Q: The target is bacterial TsaB, the dimerization subunit of the tRNA threonylcarbamoyltransferase complex.

Target sequence: MRSCVTYHLPSMLTLGVDTSESLGGVALYDEGRLAETRMMDTPLAHAERLFPLIETILETCAVDKSQVELVSINQGPGSFTGLRIGLAAMKGFCQSLDVPLIGVDGTAVYRQLVEEHQRVCVVLISRRDLYYVRWFGGSRPKGPTVVMREAELVDRLSHEERELCLVGSGAPRLGDQLRPWQHIRIAPEACNQPSPLAIAQWGSKNYVADQLYSVEPLYVEPLLIGGKAA

Starting minibinder: MSVDDFLEFLVQFFFYFIFFGGDVKQLAEVLKNLEEELEKLLEEPDDDDDDDDDDEDRDEWIKLAKELLKYMAKYLKKKEKKEKD

The two are predicted to dock like this:
């Protein structure tokens, strides 16, 4: 009569959290059943704004806090303050409810929003004219995340000879400067915003073990500018 | 303990307590202790063997800690009203 066949991998009701950028948010995800997101209206720097957001998404989805089976959090790169606050909050949440916590590399999540066979450069806003940058060939990174000045990044991209897609919060900012190079494109706008839902989806698919006591922010040291910080 | 480490602890504790469902009287006692700890941190002289750049970050962390403590105090008053009703 009705099919009872479900995907053989167990699904986990997952709370996704992203506090890595100026506008953060949360999501509740359960494959095939639930996919809801709540974004902040104001810059995320305050734990008191994150708590009501979690309460609201649980309430509107009719999910009791005890039903959450996994927390997946963007561990960076990103806002130093936002990452520390978000991670501290979710450690408290997970400790109180005995829920596993995993950290997710935000660059890998942005990469997955673009078709897997494409070459991708993930470009995330840091501060002033600085960006977090990571290159991918297909699904695999071509190296570590680095910090680059806008002018340095544009110059590097001007020497790119193959098809390349830019994705991430910083990608739209570069659009006018990259217009002359037809082989470089900017991902659709929907792909260039923080997605706590994508964080939850990645976590639910890739969960192996609890990281509550091991997870740390992924800090990327900026290049020293002008030799001032010697 | 630095002010930014204090803020992390405060955030982690707040989220733990709120979702664990701790007693309002326990939270009030802990909040008083946390306010005293912040005051102690503010009384310490700046061990500023660096230049001026760190003062702005420290001031931001202090502001955030104070705002969170205010939020916790308001949360307590709200919960105390509910329990009386």
């Amino acid at each position: 009569m009705r099919s009872c066949v479900t995907y053989h991998l167990p699904s986990m009701l997952t709370l996704g959290v992203d506090t890595s950028e100026s506008l953060g948010g949360v999501a509740l995800y359960d494959e095939g059943r639930l996919a809801e997101t709540r974004m902040m209206d104001t810059p995320l720097a305050h734990a008191e704004r994150l708590f009501p957001l979690i309460e609201t998404i649980l309430e509107t989805c009719a999910v009791d806090k005890s039903q959450v089976e996994l927390v997946s959090i963007n561990q960076g790169p990103g806002s130093f303050t936002g990452l520390r606050i978000g991670l501290a909050a979710m450690k408290g949440f997970c400790q109180s409810l005995d829920v596993p916590l995993i950290g997710v590399d935000g660059t890998a999540v942005y990469r997955q929003l673009v078709e897997e066979h494409q070459r991708v450069c993930v470009v995330l806003i840091s501060r002033r004219d600085l960006y977090y940058v990571r290159w991918f060939g297909g699904s695999r990174p071509k190296g570590p995340t680095v910090v680059m000045r806008e002018a340095e990044l544009v110059d590097r991209l001007s020497h790119e000879e193959r098809e390349l897609c830019l994705v991430g919060s910083g990608a739209p900012r570069l659009g006018d400067q990259l217009r002359p190079w037809q082989h470089i494109r900017i991902a659709p706008e929907a792909c260039n915003q923080p997605s706590p839902l994508a964080i939850a989806q990645w976590g639910s698919k890739n969960y192996v073990a609890d990281q509550l006591y091991s997870v740390e922010p992924l800090y990327v040291e900026p290049l020293l500018i002008g030799g001032k910080a010697a | 303990m630095s002010v930014d480490d204090f803020l992390e602890f405060l955030v982690q504790f707040f989220f733990y307590f709120i979702f664990f469902g701790g007693d309002v009287k326990q939270l009030a006692e802990v909040l008083k202790n946390l306010e005293e700890e912040l005051e102690k941190l503010l009384e310490e002289p700046d061990d500023d063997d660096d230049d001026d750049d760190d003062d702005e970050d420290r001031d931001e962390w202090i502001k955030l800690a104070k705002e969170l403590l205010k939020y916790m105090a308001k949360y307590l008053k709200k919960k105390e009203k509910k329990e009386k009703d």

A: All structures and outcomes here are computed, and none has been measured.

Q: The first design makes F15L and F19I in the binder's first helix. Phe15 packs against target Leu50, Phe51, Ala89, Met90 and Gly92, and Phe19 against target Phe51, Ile54, Lys65, Phe93 and Leu97. How does it fare?

A: It ranks far lower than the start, which remains the template, the design that further substitutions build on. No reliable pose emerges. Both replacements are hydrophobic, but they may be too small to fill this mostly nonpolar surface.

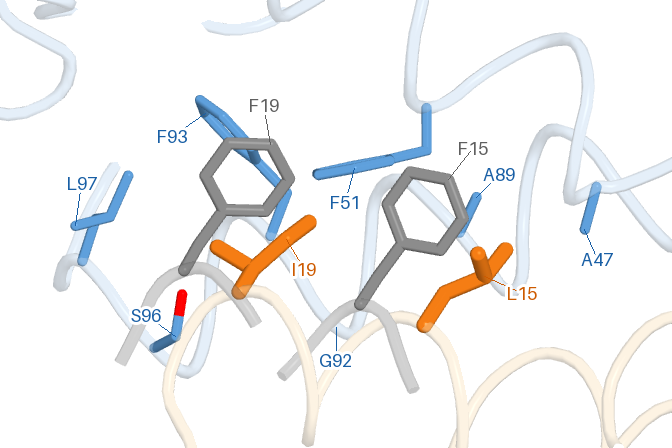
F15L and F19I overlaid on the template's pose near target Phe51 and Phe93, with old side chains gray, new ones orange and target residues blue. Here and below, any dashes link polar atoms that lie close in one sampled model; the text goes by what most predictions agree on, which may be fewer bonds.

Q: Next are D4E, L64Y and L68F. Asp4 forms a salt bridge with target Arg84, while Leu64 and Leu68, in the binder's third helix, touch target His46 and Ala47 respectively.

A: This is a predicted gain, and it becomes the template. Tyr64 reaches target Ala45, His46 and Thr81, and Phe68 covers Ala47 and Glu48. Glu4 only grazes Arg84, so the broader packing of the two rings is the likelier cause, though no substitution is tested alone.

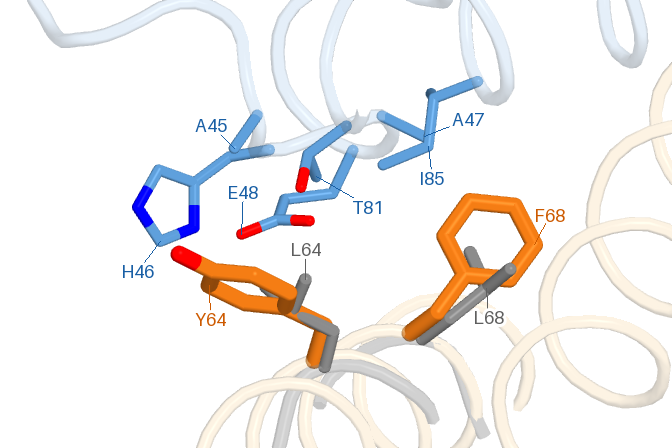
L64Y and L68F beside target Ala45, His46, Ala47, Glu48 and Thr81.

Q: What about E4Y, D5E and E8D? Glu4 has that faint contact, Asp5 and Glu8 form salt bridges with target Arg84, and Glu8 also packs on target Arg84 and Ala88.

A: The design ranks lower. Tyr4 and Glu5 hardly meet the arginine, and Asp8 keeps its salt bridge but loses the packing. Charge is preserved at 5 and 8, so side-chain length may matter too.

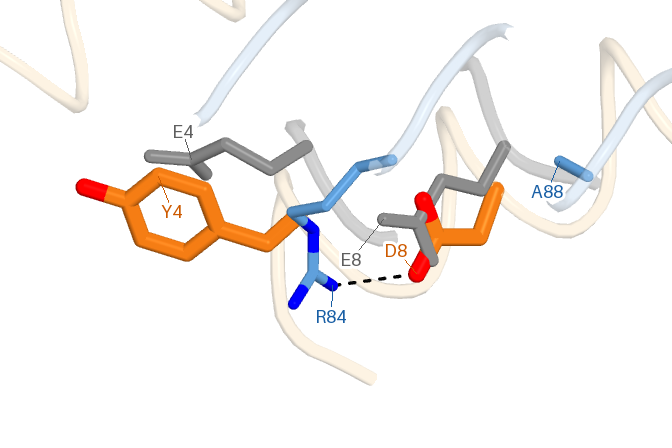
E8D and E4Y near target Arg84 and Ala88.

Q: And Y16T with F19E? Tyr16 lies on target Gly92, Gln95 and Ser96, while Phe19 sits against target Phe51, Lys65, Phe93 and Leu97.

A: The predicted loss is large, and the binder has no dependable placement. Threonine offers less surface than tyrosine, and glutamate would put a charge among hydrophobic side chains, which is probably costly despite the nearby lysine.

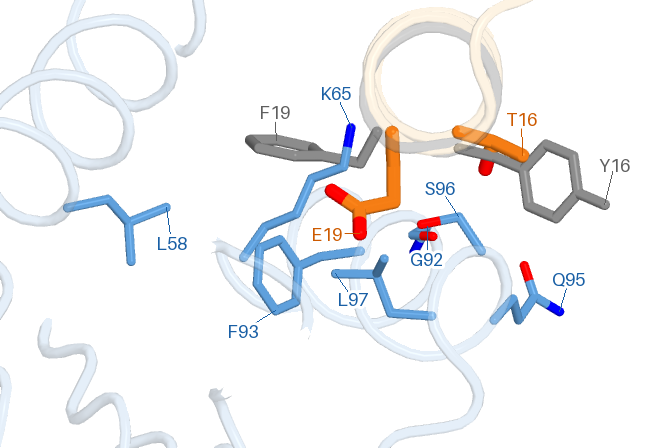
F19E and Y16T laid onto the template's pose near target Lys65, Gly92, Phe93 and Leu97.

Q: How do F19L and F68Y compare? Phe19 has those same neighbours, and Phe68 rests on target Ala47 and Glu48.

A: They are predicted to impair binding. Tyr68 keeps the old contacts, but Leu19 loses target Leu97 and a backbone hydrogen bond with Lys65. Binder Tyr71 also shifts from target Phe51 to Pro52. New backbone hydrogen bonds with target Ser96 apparently do not compensate.

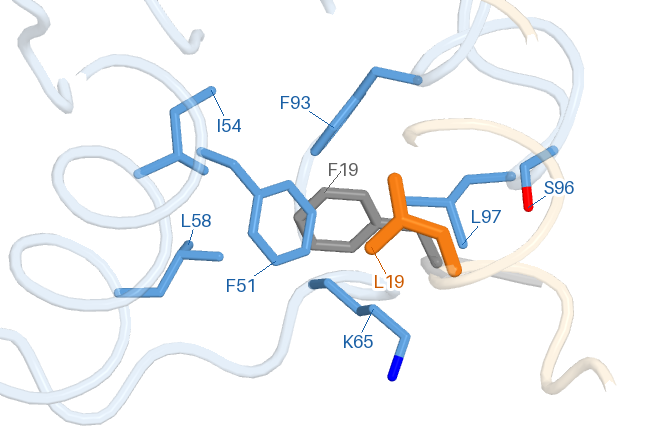
F19L among target Phe51, Lys65, Phe93 and Leu97.

Q: Another design combines L7F, Y16E and F68Y. Leu7 brushes target Ile85, Tyr16 covers target Gly92, Gln95 and Ser96, and Phe68 meets target Ala47 and Glu48.

A: It ranks lower. Phe7 packs on Ala47 and Ile85 and Tyr68 keeps its partners, but Glu16 loses Gln95, and binder Tyr71 again leaves target Phe51. Those losses may outweigh the added packing.

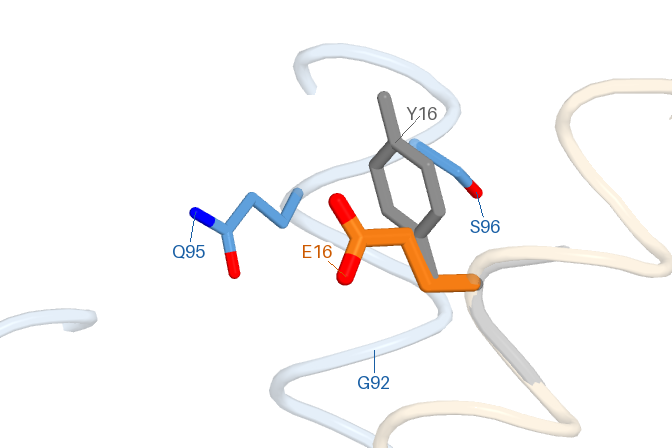
Y16E against target Gly92, Gln95 and Ser96.

Q: What happens with F15N and D55G? Phe15 is surrounded by target Leu50, Phe51, Ala89, Met90 and Gly92, whereas binder Asp55 has no lasting contact.

A: The pair is predicted to be strongly deleterious, with no trustworthy pose. A small polar amide in a hydrophobic pocket is the likelier culprit, although glycine could also loosen the binder's third helix.

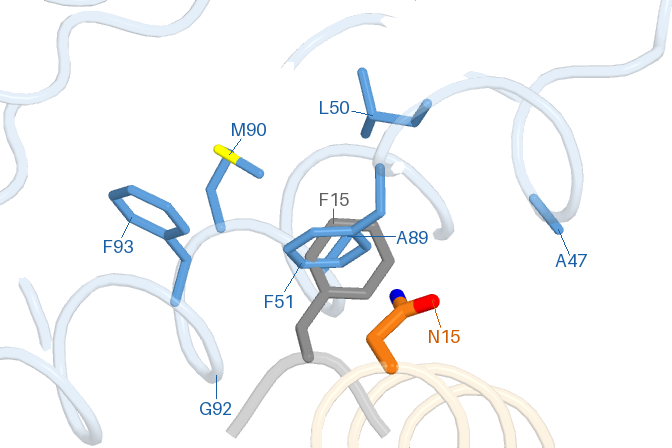
F15N among target Leu50, Phe51, Ala89, Met90 and Gly92.

Q: Now take E8K, Y16R and Y71K. Glu8 pairs with target Arg84, Tyr16 lies along target Gly92, Gln95 and Ser96, and Tyr71 packs on target Glu48 and Phe51.

A: This ranks far lower. Lys8 brings a positive charge close to Arg84, and binder Asp5 loses its salt bridge there, though Glu4 gains one. Arg16 retains the tyrosine's partners, and Lys71 pairs with Glu48 but gives up Phe51. Repulsion and lost aromatic packing plausibly both contribute.

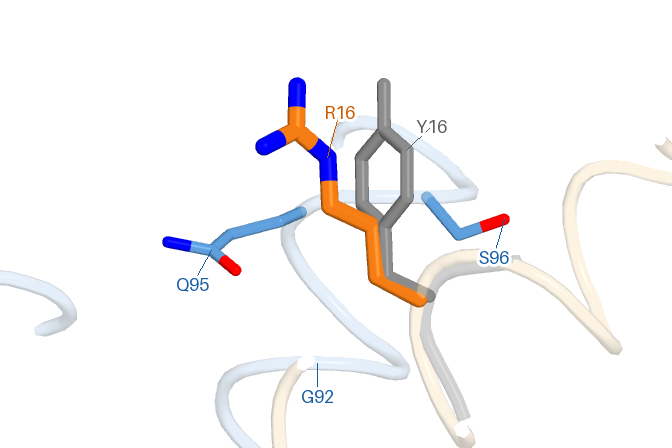
Y16R beside target Gly92, Gln95 and Ser96.

Q: What of E4M and Y64M? Glu4 scarcely touches target Arg84, and Tyr64 contacts target Ala45, His46 and Thr81.

A: They are predicted to improve binding, and this design is the new template. Met4 packs on Thr81 and Arg84, while Met64 keeps Ala45 and Thr81. Binder Trp61 now hydrogen-bonds to Thr81, and Tyr71 adds target Pro52. Flexible nonpolar chains may fit better around the threonine, but the credit cannot be divided.

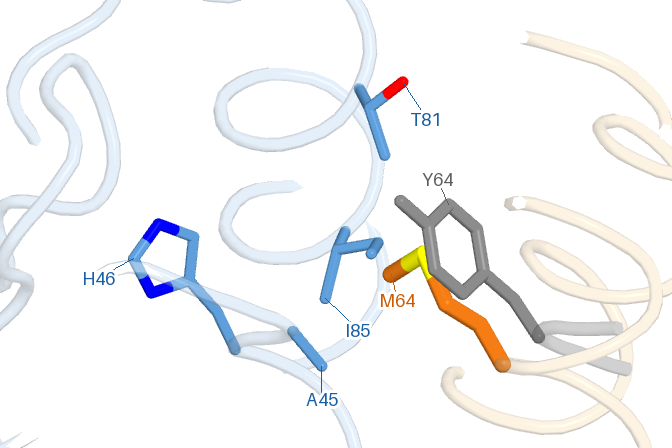
Y64M near target Ala45, His46 and Thr81.

Q: Then come M4E, W61Y and F68P. Met4 touches target Thr81 and Arg84, Trp61 packs on target Phe80 and bonds to Thr81, and Phe68 covers target Ala47 and Glu48.

A: The result is a large predicted loss. Glu4 barely reaches Arg84, Tyr61 makes no steady contact, and Pro68 keeps only Ala47. Binder Met64 also loses target Ala45. Tyrosine may lack tryptophan's reach, and proline probably distorts the third helix.

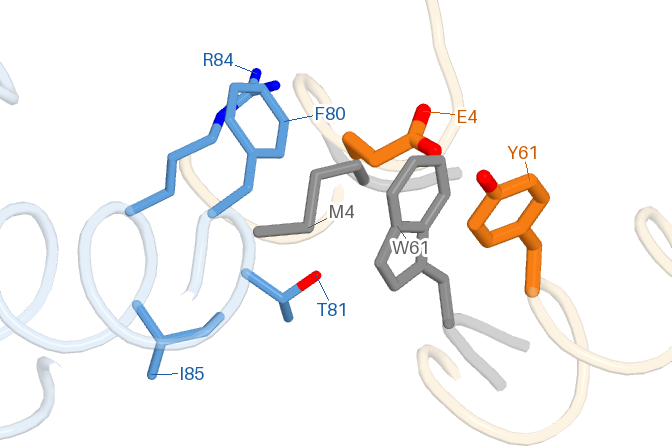
M4E and W61Y near target Phe80, Thr81 and Arg84.

Q: How about D5Q, F19L and Y71K? Asp5 pairs with target Arg84, Phe19 contacts target Phe51, Lys65, Phe93 and Leu97, and Tyr71 spans target Glu48, Phe51 and Pro52.

A: The design ranks far lower. Leu19 keeps the same partners this time, but neutral Gln5 cannot form the salt bridge and Lys71 holds only Glu48. Binder Trp61 and Met64 also lose target Phe80 and Ala45 respectively, so the damage seems spread across both helices.

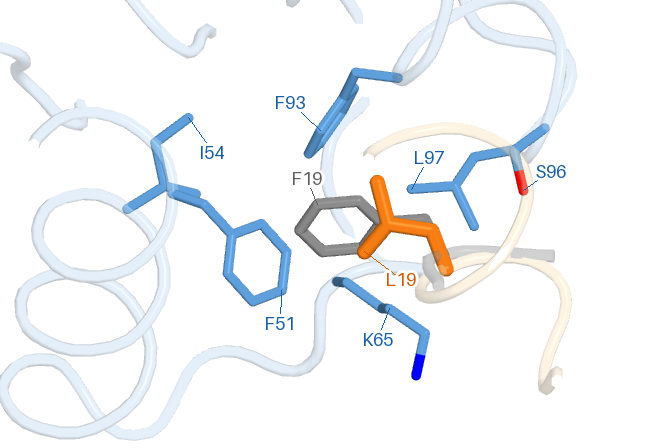
F19L beside target Phe51, Lys65, Phe93 and Leu97.

Q: And Y16T with Y71A? Tyr16 rests on target Gly92, Gln95 and Ser96, and Tyr71 on target Glu48, Phe51 and Pro52.

A: These are predicted to be deleterious. Thr16 just skims Gly92 and Ser96, and Ala71 touches only Glu48. Short side chains presumably leave bare the surface that the rings covered.

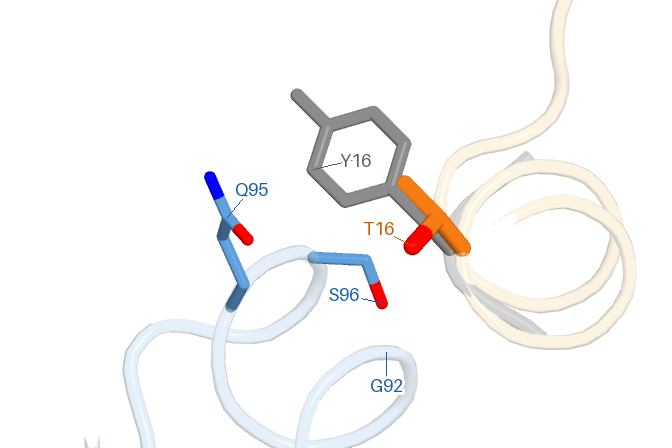
Y16T beside target Gly92, Gln95 and Ser96.

Q: What do M4E, E8P and F20L do? Met4 packs on target Thr81 and Arg84, Glu8 forms a salt bridge with Arg84, and Phe20 grazes target Ser96.

A: Together they are predicted to be neutral, so the template stays. Glu4 makes a backbone hydrogen bond with Arg84, Pro8 packs on it, and Leu20 settles against Ser96. These may offset the lost salt bridge, though the contacts do not explain why a helical proline is tolerated here.

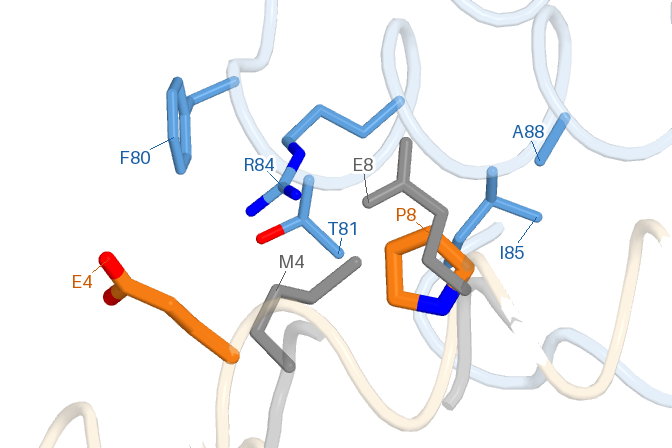
M4E and E8P near target Thr81, Arg84 and Ala88.

Q: Consider M4N, Q12Y and F19N. Met4 meets target Thr81 and Arg84, Gln12 touches target Ala88, and Phe19 packs on target Phe51, Lys65, Phe93 and Leu97.

A: This ranks lower. Asn4 hardly touches Arg84, while Tyr12 adds target Lys91, Gly92 and a hydrogen bond to Gln95. Asn19 hydrogen-bonds to target Lys65 and Ser96 but loses Phe51 and Phe93, and binder Tyr71 loses Phe51 too. The polar gains seem not to repay the lost ring contacts.

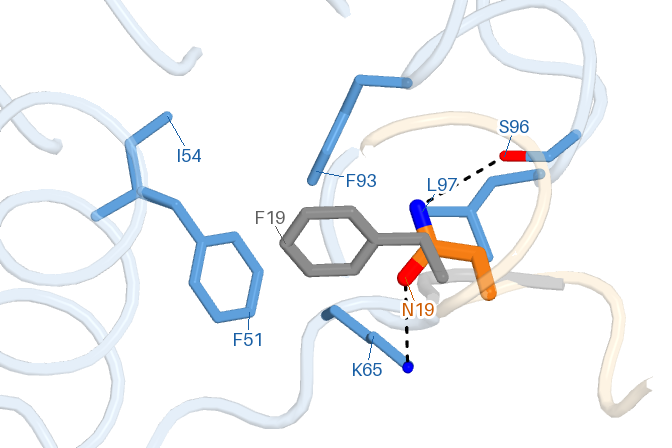
F19N near target Phe51, Lys65, Phe93 and Ser96.

Q: Where do E8K, F14Y and F19Y land? Glu8 pairs with target Arg84, Phe14 leans on target Phe51, and Phe19 sits by target Phe51, Lys65, Phe93 and Leu97.

A: They are predicted to impair binding severely, and the pose is uncertain. Lysine could again repel Arg84, and the added hydroxyls may suit the hydrophobic patch poorly.

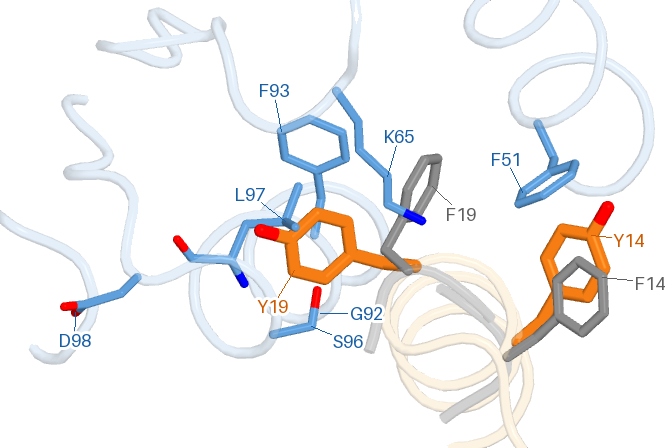
F19Y and F14Y overlaid on the template's pose near target Phe51, Lys65 and Phe93.

Q: What about Q12I, F15D and F19R? Gln12 touches target Ala88, while Phe15 and Phe19 together cover the patch around target Phe51, Met90 and Phe93.

A: The design ranks far lower and finds no convincing pose. Burying charges there is probably expensive, and Arg19 could also repel target Lys65. The effect of Ile12 cannot be separated out.

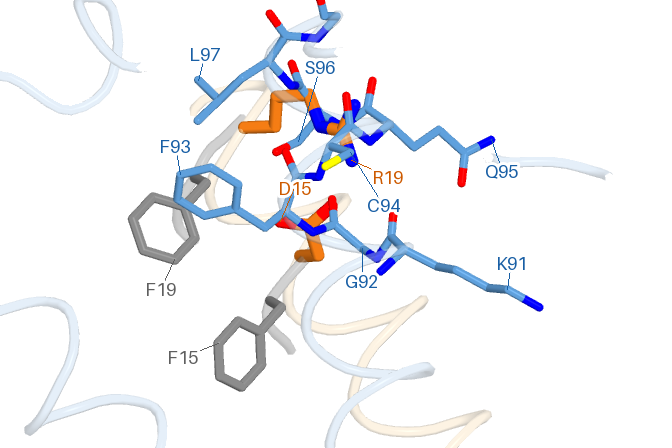
F15D and F19R placed on the template's pose near target Gly92, Phe93 and Leu97.

Q: And L7S, Y16D and F19Y? Leu7 packs on target Ile85, Tyr16 on target Gly92, Gln95 and Ser96, and Phe19 on target Phe51, Lys65, Phe93 and Leu97.

A: This is a large predicted loss, with no secure placement. Serine and aspartate offer little packing surface, which may account for it. Tyr19 again has companions, so its own cost is unclear.

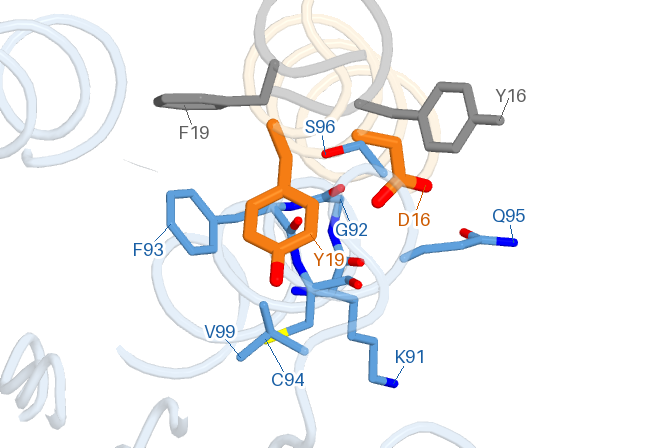
F19Y and Y16D laid onto the template's pose near target Gly92, Phe93, Gln95 and Ser96.

Q: Which design is best overall?

A: The template with D4M, L64M and L68F relative to the start. It ranks higher than the start, and its interface is predicted with confidence.

Final sequence: MSVMDFLEFLVQFFFYFIFFGGDVKQLAEVLKNLEEELEKLLEEPDDDDDDDDDDEDRDEWIKMAKEFLKYMAKYLKKKEKKEKD

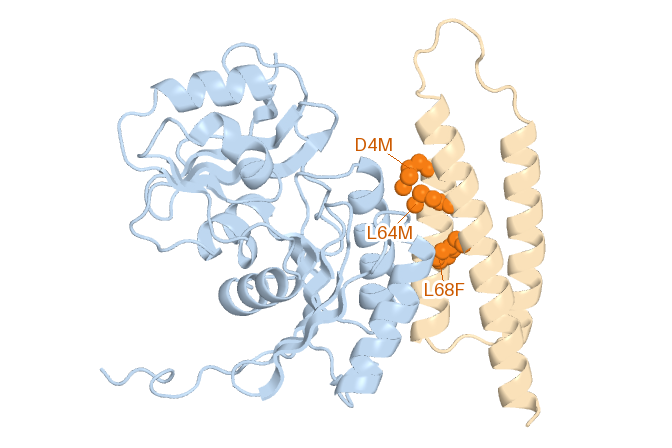
The final complex, with the target pale blue, the binder pale orange and side chains that differ from the start as orange spheres.

Q: What does this target want from a binder?

A: The predictions favor an aromatic core on the target's hydrophobic patch. Binder Phe15 and Phe19 cover the area around target Phe51, Met90 and Phe93, with Phe14 and Ile18 also on Phe51. Every design replacing Phe15 or Phe19 ranks lower, although always alongside other substitutions. Binder Tyr16 supplies a broad ring over target Gly92, Gln95 and Ser96, and Tyr71 adds another on Phe51, a contact repeatedly missing from lower-ranked designs.

Near target Thr81 and Arg84, the predictions favor tryptophan at binder position 61, methionine at 4 and 64, and acidic residues at 5 and 8, though Met4 and Glu8 can be replaced in one neutral combination. Phenylalanine at 68 appears to suit target Ala47 and Glu48.

They argue against small, polar or charged residues at binder positions 15 and 19, short side chains at 16 and 71, lysine at 8 or 71, and probably proline at 68. Extra hydrogen bonds or salt bridges are not predicted to make up for lost aromatic packing.